The starting design is a nanobody set against a thioredoxin-like fold domain-containing protein from a Clostridiales bacterium.

Target: MSNITLYHFEGCPACGHAKEWIKELYQEKPELKDAKVELVDVHKTPNFKAPAPFYYVPTFFVDGKKVLEGAVTKEKVEEILRQGLNA

Starting binder: EVQLVESGGGVVQPGRSLRLSCAASGFPFSDSYMHWVRQAPGKGLEWIGNINDGGNTRYNPSLKSLVTISRDDSTNTLYLQMNSLRAEDTAIYYCARFAIDETGTGRIYWGKGTLVTVSS

The predicted pose of the binder on its target:
Amino acid sequence: MSNITLYHFEGCPACGHAKEWIKELYQEKPELKDAKVELVDVHKTPNFKAPAPFYYVPTFFVDGKKVLEGAVTKEKVEEILRQGLNA
Amino acid sequence: EVQLVESGGGVVQPGRSLRLSCAASGFPFSDSYMHWVRQAPGKGLEWIGNINDGGNTRYNPSLKSLVTISRDDSTNTLYLQMNSLRAEDTAIYYCARFAIDETGTGRIYWGKGTLVTVSS
């Protein structure tokens, strides 16, 4: 099982879309619920560490590798969740 | 346009203190959340803390007793005070501004960094 981490901050609209799409995908495709996503709010999780630099949020890492930064769509979020299942 | 320039780094002995500065320009500094982040050699980014537009601070719990973040909105300057420095504090120190761009995506503006070397 792969570790999926989403870096975000409160009040970021694109971050909100990413979080909502995760919830929607879990409801629509229950098998995706096994791909757990750790949420790291960069303003409110003061001890966070990031494996690599990033310049936009939302940003997804899977097993320490940055896989999506900034330009998020529901289709890309599903792809990331399925990547997490293949571990 | 947006510029963040850190200064105050250098070689320092363990147990000493050091104050870093970040000179900001090209944006409304007084309305911004500002962050300090560091990167030790061969490591990922480690968040130190932030200060909001009201002057309220949050810190990495492992560093909270050793660091203080402050701001001077009259000079557009962000500060990081570091005390009781240790060899593991050797890193490049960055200030950062987090903003929302016109598409609603969070954008992170990083300074160029200033190197702090703690050497016994």
């Amino acid at each position: 099982m792969s570790n999926i981490t989403l870096y975000h901050f409160e009040g970021c609209p694109a971050c909100g879309h990413a979080k909502e799409w995760i919830k929607e995908l879990y409801q629509e495709k229950p098998e995706l619920k096994d791909a757990k996503v750790e949420l790291v709010d960069v303003h409110k999780t003061p001890n966070f560490k990031a494996p690599a630099p990033f310049y936009y949020v939302p940003t997804f890492f899977v097993d320490g590798k940055k896989v999506l930064e900034g330009a998020v769509t529901k289709e890309k979020v599903e792809e990331i969740l399925r990547q997490g299942l293949n571990a | 346009e947006v510029q963040l320039v850190e200064s105050g780094g250098g070689v320092v002995q363990p147990g000493r203190s050091l104050r870093l500065s970040c000179a900001a320009s090209g944006f409304p500094f007084s309305d911004s959340y500002m962050h300090w982040v560091r990167q030790a050699p061969g490591k990922g980014l480690e968040w130190i803390g932030n200060i909001n537009d009201g002057g309220n601070t949050r810190y990495n719990p492992s560093l909270k007793s050793l660091v203080t973040i402050s701001r001077d909105d009259s000079t557009n300057t962000l500060y990081l005070q570091m005390n009781s420095l240790r060899a593991e504090d050797t890193a490049i120190y960055y200030c950062a501004r987090f903003a929302i761009d016109e598409t609603g995506t969070g954008r992170i503006y990083w300074g160029k960094g200033t190197l702090v070397t703690v050497s016994s």

The binder sits mostly on target loops. Its CDR3 makes backbone hydrogen bonds with target A14, Y55 and V57, its CDR1 and CDR2 meet target H43, and its framework lies along target T45 to A50. All structures and binding outcomes here are computed predictions, with no affinity measurements behind them.

Each step makes replacements in the baseline, the best binder so far. Numbering is sequential along each chain, not by an antibody scheme.

Q: Binder Y33 touches target H43, and binder I108 touches target F54 and Y55. Should I expect Y33S with I108M to boost binding?

A: No, expect a steep decline. No reliable pose emerges. Serine may be too short to cover the histidine, but the flexible methionine could also be responsible.

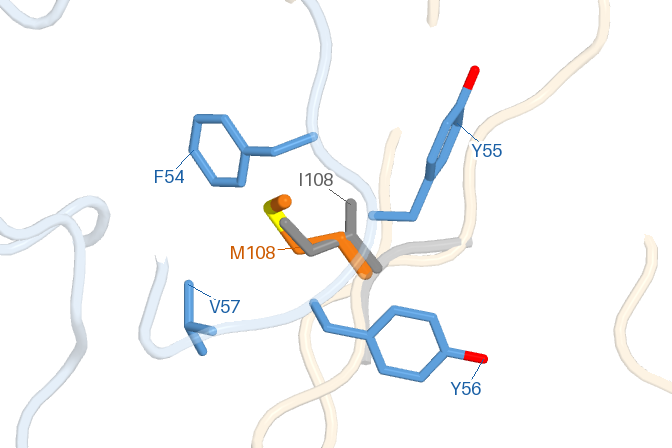
I108M, with the old side chain gray, the new one orange and target F54 to V57 blue. Throughout, dashed lines are the polar contacts of just the one model drawn; the text counts only contacts that most of the models share.

Q: Binder F98 rests on target F9, V42 and H43, and binder T105 on target Y56 and G70. Does F98R with T105W disrupt association?

A: Yes, predicted association is badly disrupted. The binder's placement becomes uncertain. A charge in a largely nonpolar patch and extra bulk at 105 are both plausible causes.

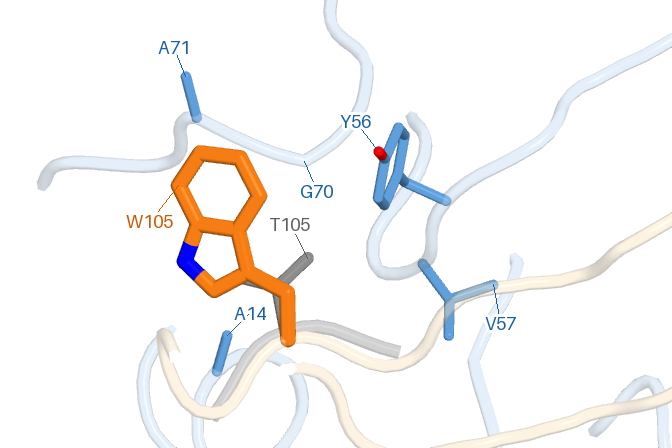
T105W beside target A14, Y56, V57 and G70.

Q: Binder T105 meets target Y56 and G70, while binder G106 bonds to the backbone of target V57. Should T105Q with G106F bind worse than the baseline?

A: Yes, it should bind far worse. Without a dependable pose, one can only infer that a ring may not fit where glycine brings the backbones together.

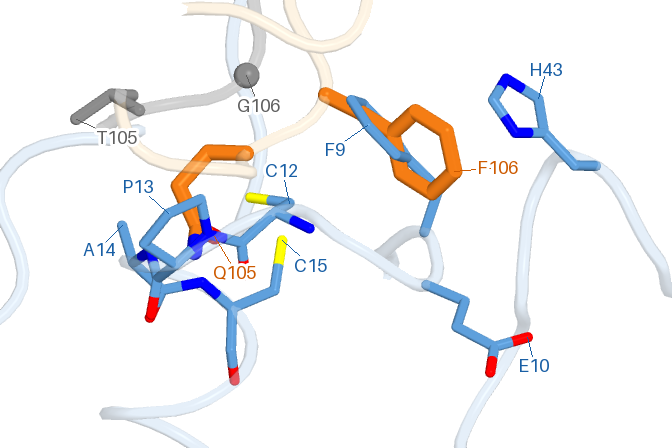
G106F and T105Q laid onto the baseline's pose, near target F9, C12, A14 and H43.

Q: Binder H35 hydrogen-bonds to target H43, and binder R107 lies against target Y56. How does H35Y with R107Q look for binding?

A: Poor; predicted binding deteriorates. The pose is unsettled. Tyrosine might crowd the target histidine, or glutamine might cover less of the target tyrosine.

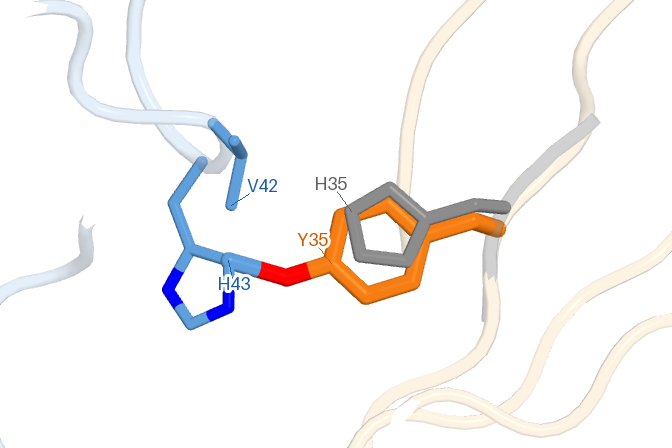
H35Y beside target V42 and H43.

Q: Binder G104 bonds to the backbone of target A14, and binder I108 contacts target F54 and Y55. What does G104S with I108R do to affinity?

A: It leaves predicted affinity about the same, and the baseline stays. Both positions keep their backbone bonds; serine adds contact with target P13, and arginine bonds to the backbone of target F54. Hydrogen bonds lost at binder H35 and L45 may offset these gains.

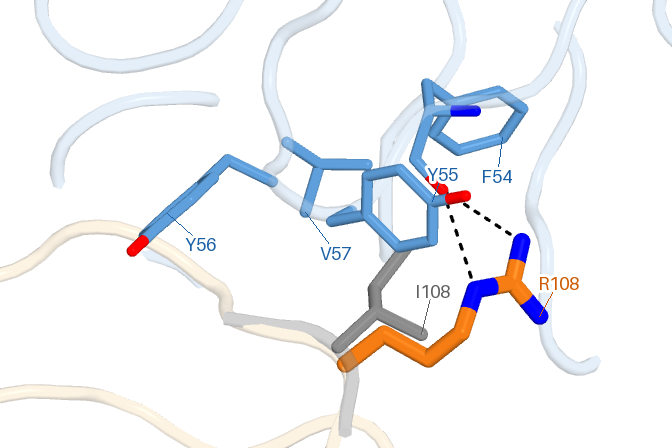
I108R beside target F54 to V57.

Q: Binder P28 has no stable contact, whereas binder F98 touches target F9, V42 and H43. Should I expect P28T with F98W to boost binding?

A: No, expect a large decline. No convincing complex forms in the model. Tryptophan may be too big for this patch, or losing proline may reshape CDR1.

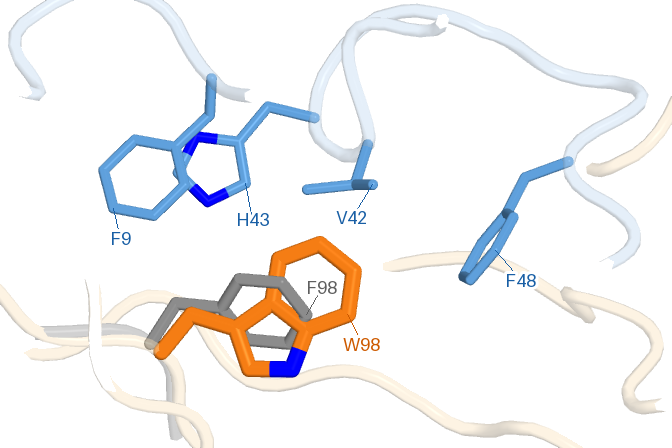
F98W among target F9, V42, H43 and F48.

Q: Binder Y33 leans on target H43. Does Y33R disrupt association?

A: No, predicted association is promoted, and Y33R joins the baseline. Arginine touches the same histidine, so the contacts alone do not explain the gain. Its long side chain and flat tip may fit the ring better.

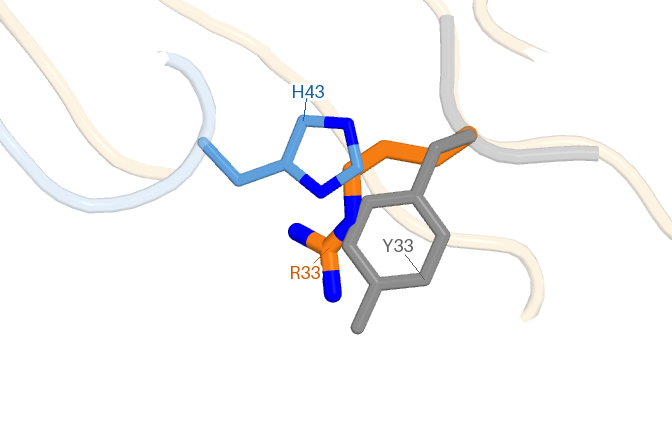
Y33R beside target H43.

Q: Binder F98 covers target F9, V42 and H43. Should F98N bind worse than the baseline?

A: Yes, it should bind worse. Asparagine still touches target F9 and hydrogen-bonds to target H43, but leaves target V42. Binder R33 and N50 also lose their hold on that histidine. A small polar group apparently cannot replace the ring's broad nonpolar surface.

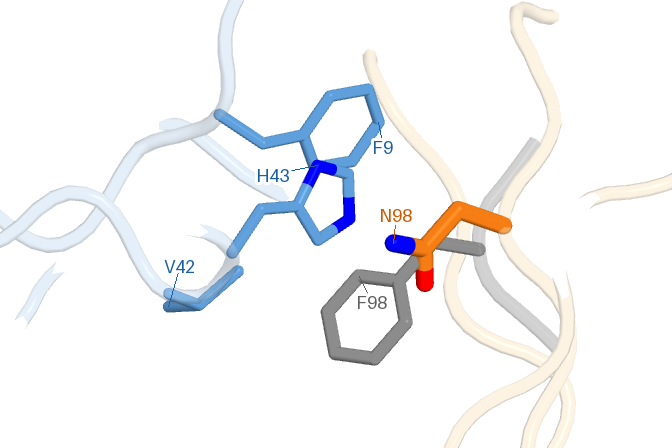
F98N beside target F9, V42 and H43.

Q: Binder R33 contacts target H43, and binder I108 contacts target F54 and Y55. How does R33Q with I108S look for binding?

A: Very poor; modelled binding deteriorates sharply. No trustworthy pose results. Both side chains shrink, so either may give up useful packing.

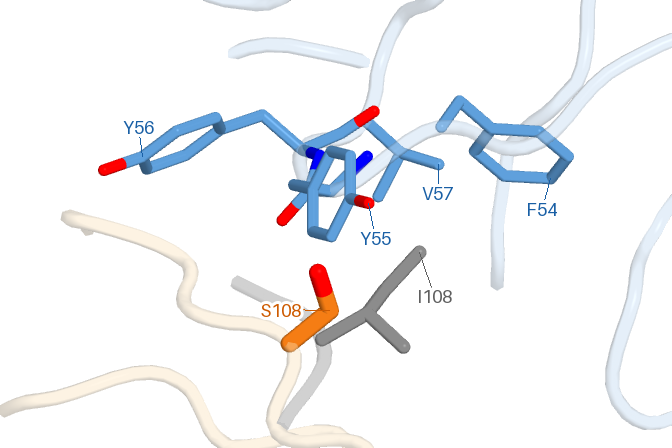
I108S laid onto the baseline's pose, near target F54 to V57.

Q: Binder T105 touches target Y56 and G70, and binder G106 pairs with the backbone of target V57. What does T105D with G106A do to affinity?

A: It greatly reduces predicted affinity, leaving the pose uncertain. Even a methyl group may crowd position 106, though the new negative charge could be the problem instead.

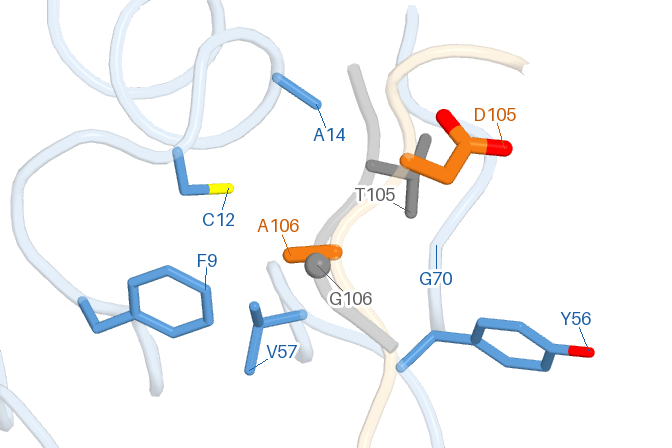
G106A and T105D near target F9, C12, Y56, V57 and G70.

Q: Binder R107 lies against target Y56. Should I expect R107Y to boost binding?

A: No, expect a steep decline. This replacement alone leaves the binder without a reliable placement. Arginine's flexibility or charge may suit the target ring in a way that a rigid, neutral tyrosine cannot.

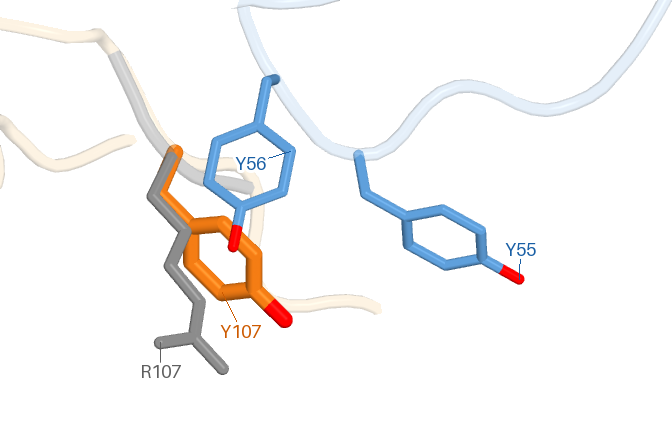
R107Y beside target Y55 and Y56.

Q: Binder Y59 only grazes target P46, while binder I108 rests on target F54 and Y55. Does Y59I with I108V disrupt association?

A: No, predicted association is promoted, and both replacements enter the baseline. Each keeps its predecessor's contacts. Binder W47 gains target F54, and binder R58 takes over from binder P61 against target P46. Smaller valine may let the surfaces settle together, although this step cannot separate the two replacements.

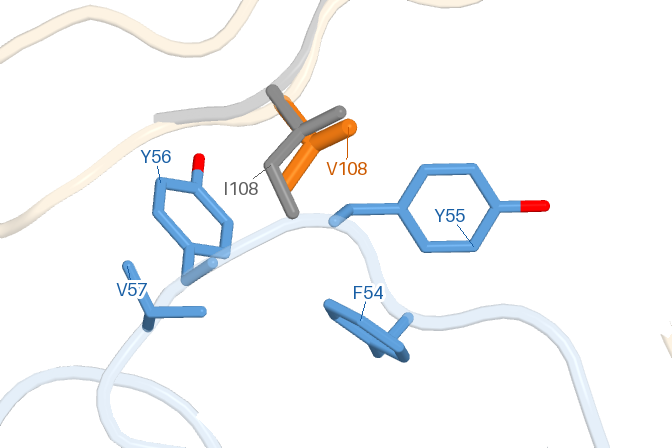
I108V beside target F54 to V57.

Q: Binder R58 touches target K44 and P46, and binder G106 bonds to the backbone of target V57. Should R58L with G106M bind worse than the baseline?

A: Yes, it should bind far worse. The pose is unresolved. Crowding at 106 is again plausible, but losing the arginine may contribute.

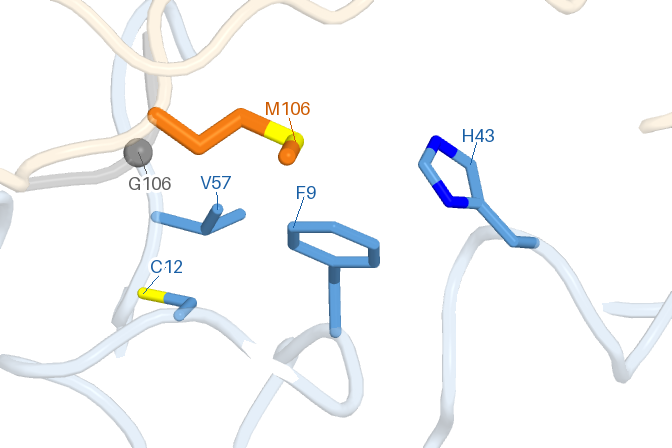
G106M among target F9, C12, H43 and V57.

Q: Binder F29 and N52 make no lasting contact with the target. How does F29I with N52W look for binding?

A: Promising: predicted binding improves, and both are carried forward. Neither new residue makes a steady contact either. Elsewhere contacts shuffle, with binder W47 trading target F54 for target T45. An indirect effect on loop shape is possible, but the contacts give no clear explanation.

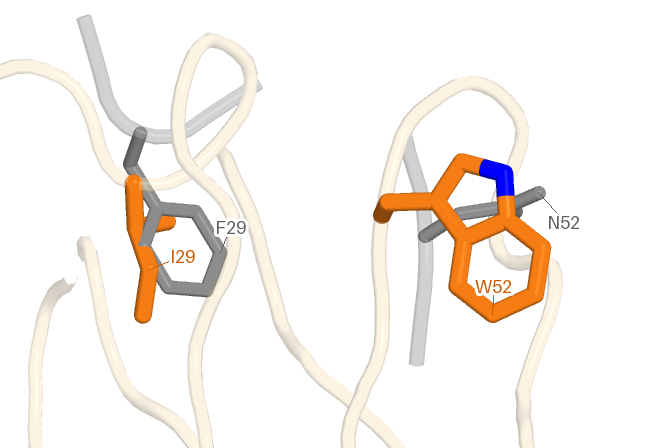
F29I and N52W, with no target residue near enough to draw.

Q: Binder I100 touches target F9 and P13, and binder G106 pairs with the backbone of target V57. What does I100V with G106E do to affinity?

A: It sharply reduces predicted affinity. No dependable pose remains. Glutamate probably brings bulk and charge into a tight space, though valine's share is unknown.

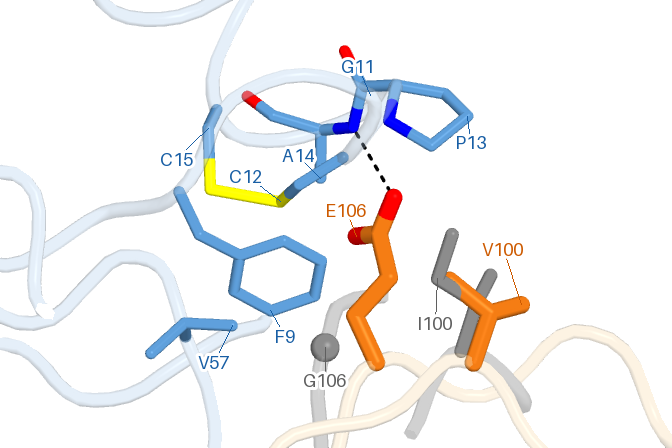
G106E and I100V near target F9, C12, P13 and V57.

Q: Binder I100 sits against target F9 and P13. Should I expect I100R to boost binding?

A: No, expect a decline. Arginine keeps target P13 and bonds to the backbone of target G11, but loses target F9. Binder T105 also shifts from target Y56 to target A14. The new hydrogen bond seemingly fails to repay the disturbed nonpolar packing.

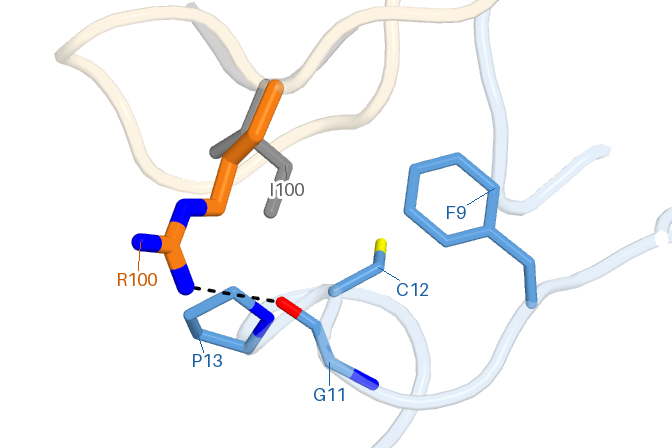
I100R beside target F9, G11, C12 and P13.

Q: Binder R33 touches target H43, and binder F98 now touches target F9, V42, H43 and F54. Does R33Y with F98Y disrupt association?

A: Yes, predicted association is weakened. The tyrosines keep those contacts except for target F54. Undoing the favorable Y33R may account for the decline, so the added hydroxyl at 98 cannot be judged separately.

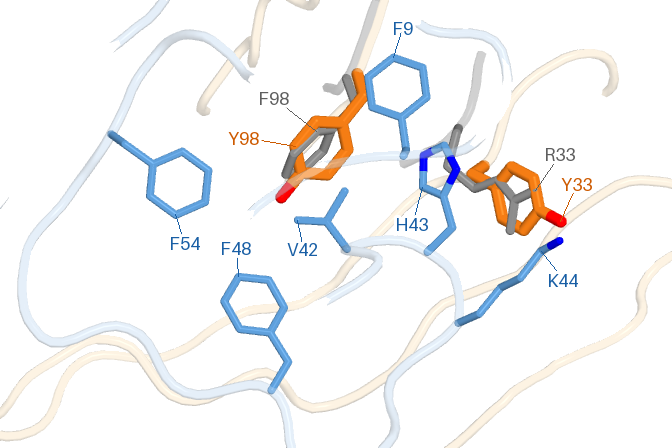
F98Y and R33Y near target F9, V42, H43 and F54.

Q: Binder I100 contacts target F9 and P13. Should I100L bind worse than the baseline?

A: No, it should bind about the same, and isoleucine stays. Leucine keeps target P13 and exchanges target F9 for target C12, suggesting that a similar nonpolar side chain serves about equally well.

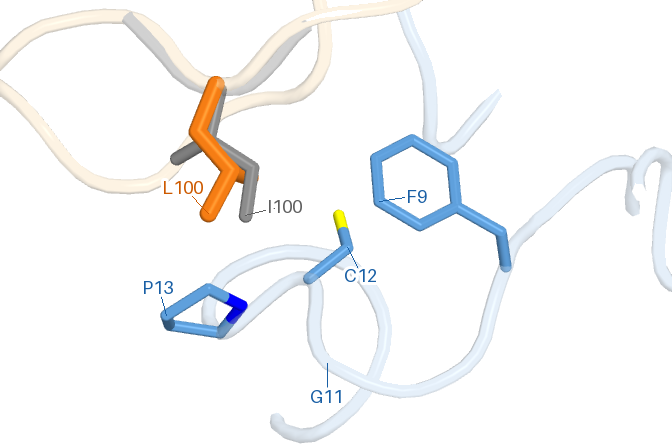
I100L beside target F9, G11, C12 and P13.

Q: Binder V108 rests on target F54 and Y55, with a backbone bond to the latter. How does V108I look for binding?

A: Poor; predicted binding deteriorates. Isoleucine keeps those contacts, but binder F98 loses target F54, and binder W47 moves from target T45 to target F54. This single reversal supports a benefit from valine itself, perhaps because its smaller size lets neighbors pack better.

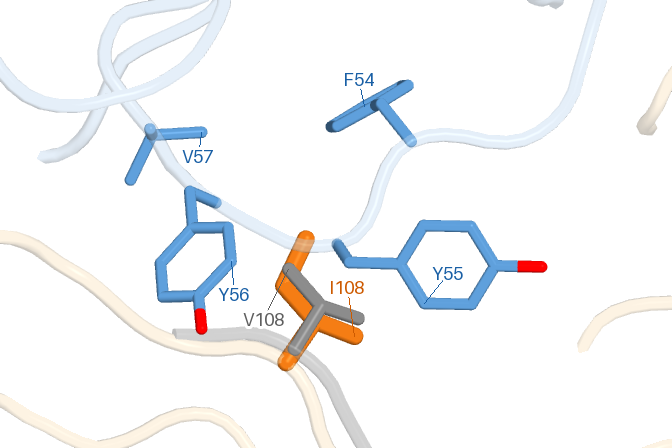
V108I beside target F54 to V57.

The best design carries F29I, Y33R, N52W, Y59I and I108V, and is predicted to bind far better than the start.

Final binder: EVQLVESGGGVVQPGRSLRLSCAASGFPISDSRMHWVRQAPGKGLEWIGNIWDGGNTRINPSLKSLVTISRDDSTNTLYLQMNSLRAEDTAIYYCARFAIDETGTGRVYWGKGTLVTVSS

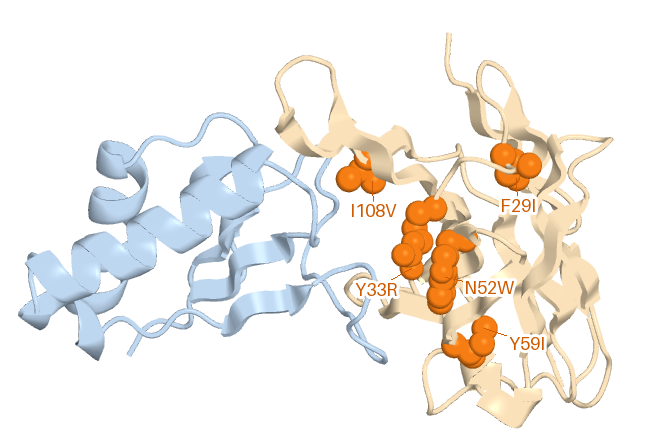
The whole final complex, with the target pale blue, the binder pale orange and side chains that differ from the start as orange spheres.

The predictions favor a binder whose CDR3 positions 104, 106 and 108 pair their backbones with target A14, V57 and Y55. Along this stretch they favor arginine at 107 against target Y56, and compact valine at 108 against target F54 and Y55. Binder T105 and G106 are safest kept: every variant changing either fares far worse, although none tests one alone.

On the nonpolar surface around target F9, the predictions favor phenylalanine at binder 98 and isoleucine or leucine at binder 100. At target H43, they prefer arginine to tyrosine at binder 33, alongside binder H35, N50 and R58. The binder's framework L45, W47 and W110 supply further packing and hydrogen bonds, though alternatives there are untested. Binder I29 and W52 help as a pair, for unclear reasons, and the contribution of binder I59 is unknown.

The predictions argue against adding a side chain at binder 106, putting tyrosine at 107, or trading nonpolar packing at 98 or 100 for a new hydrogen bond.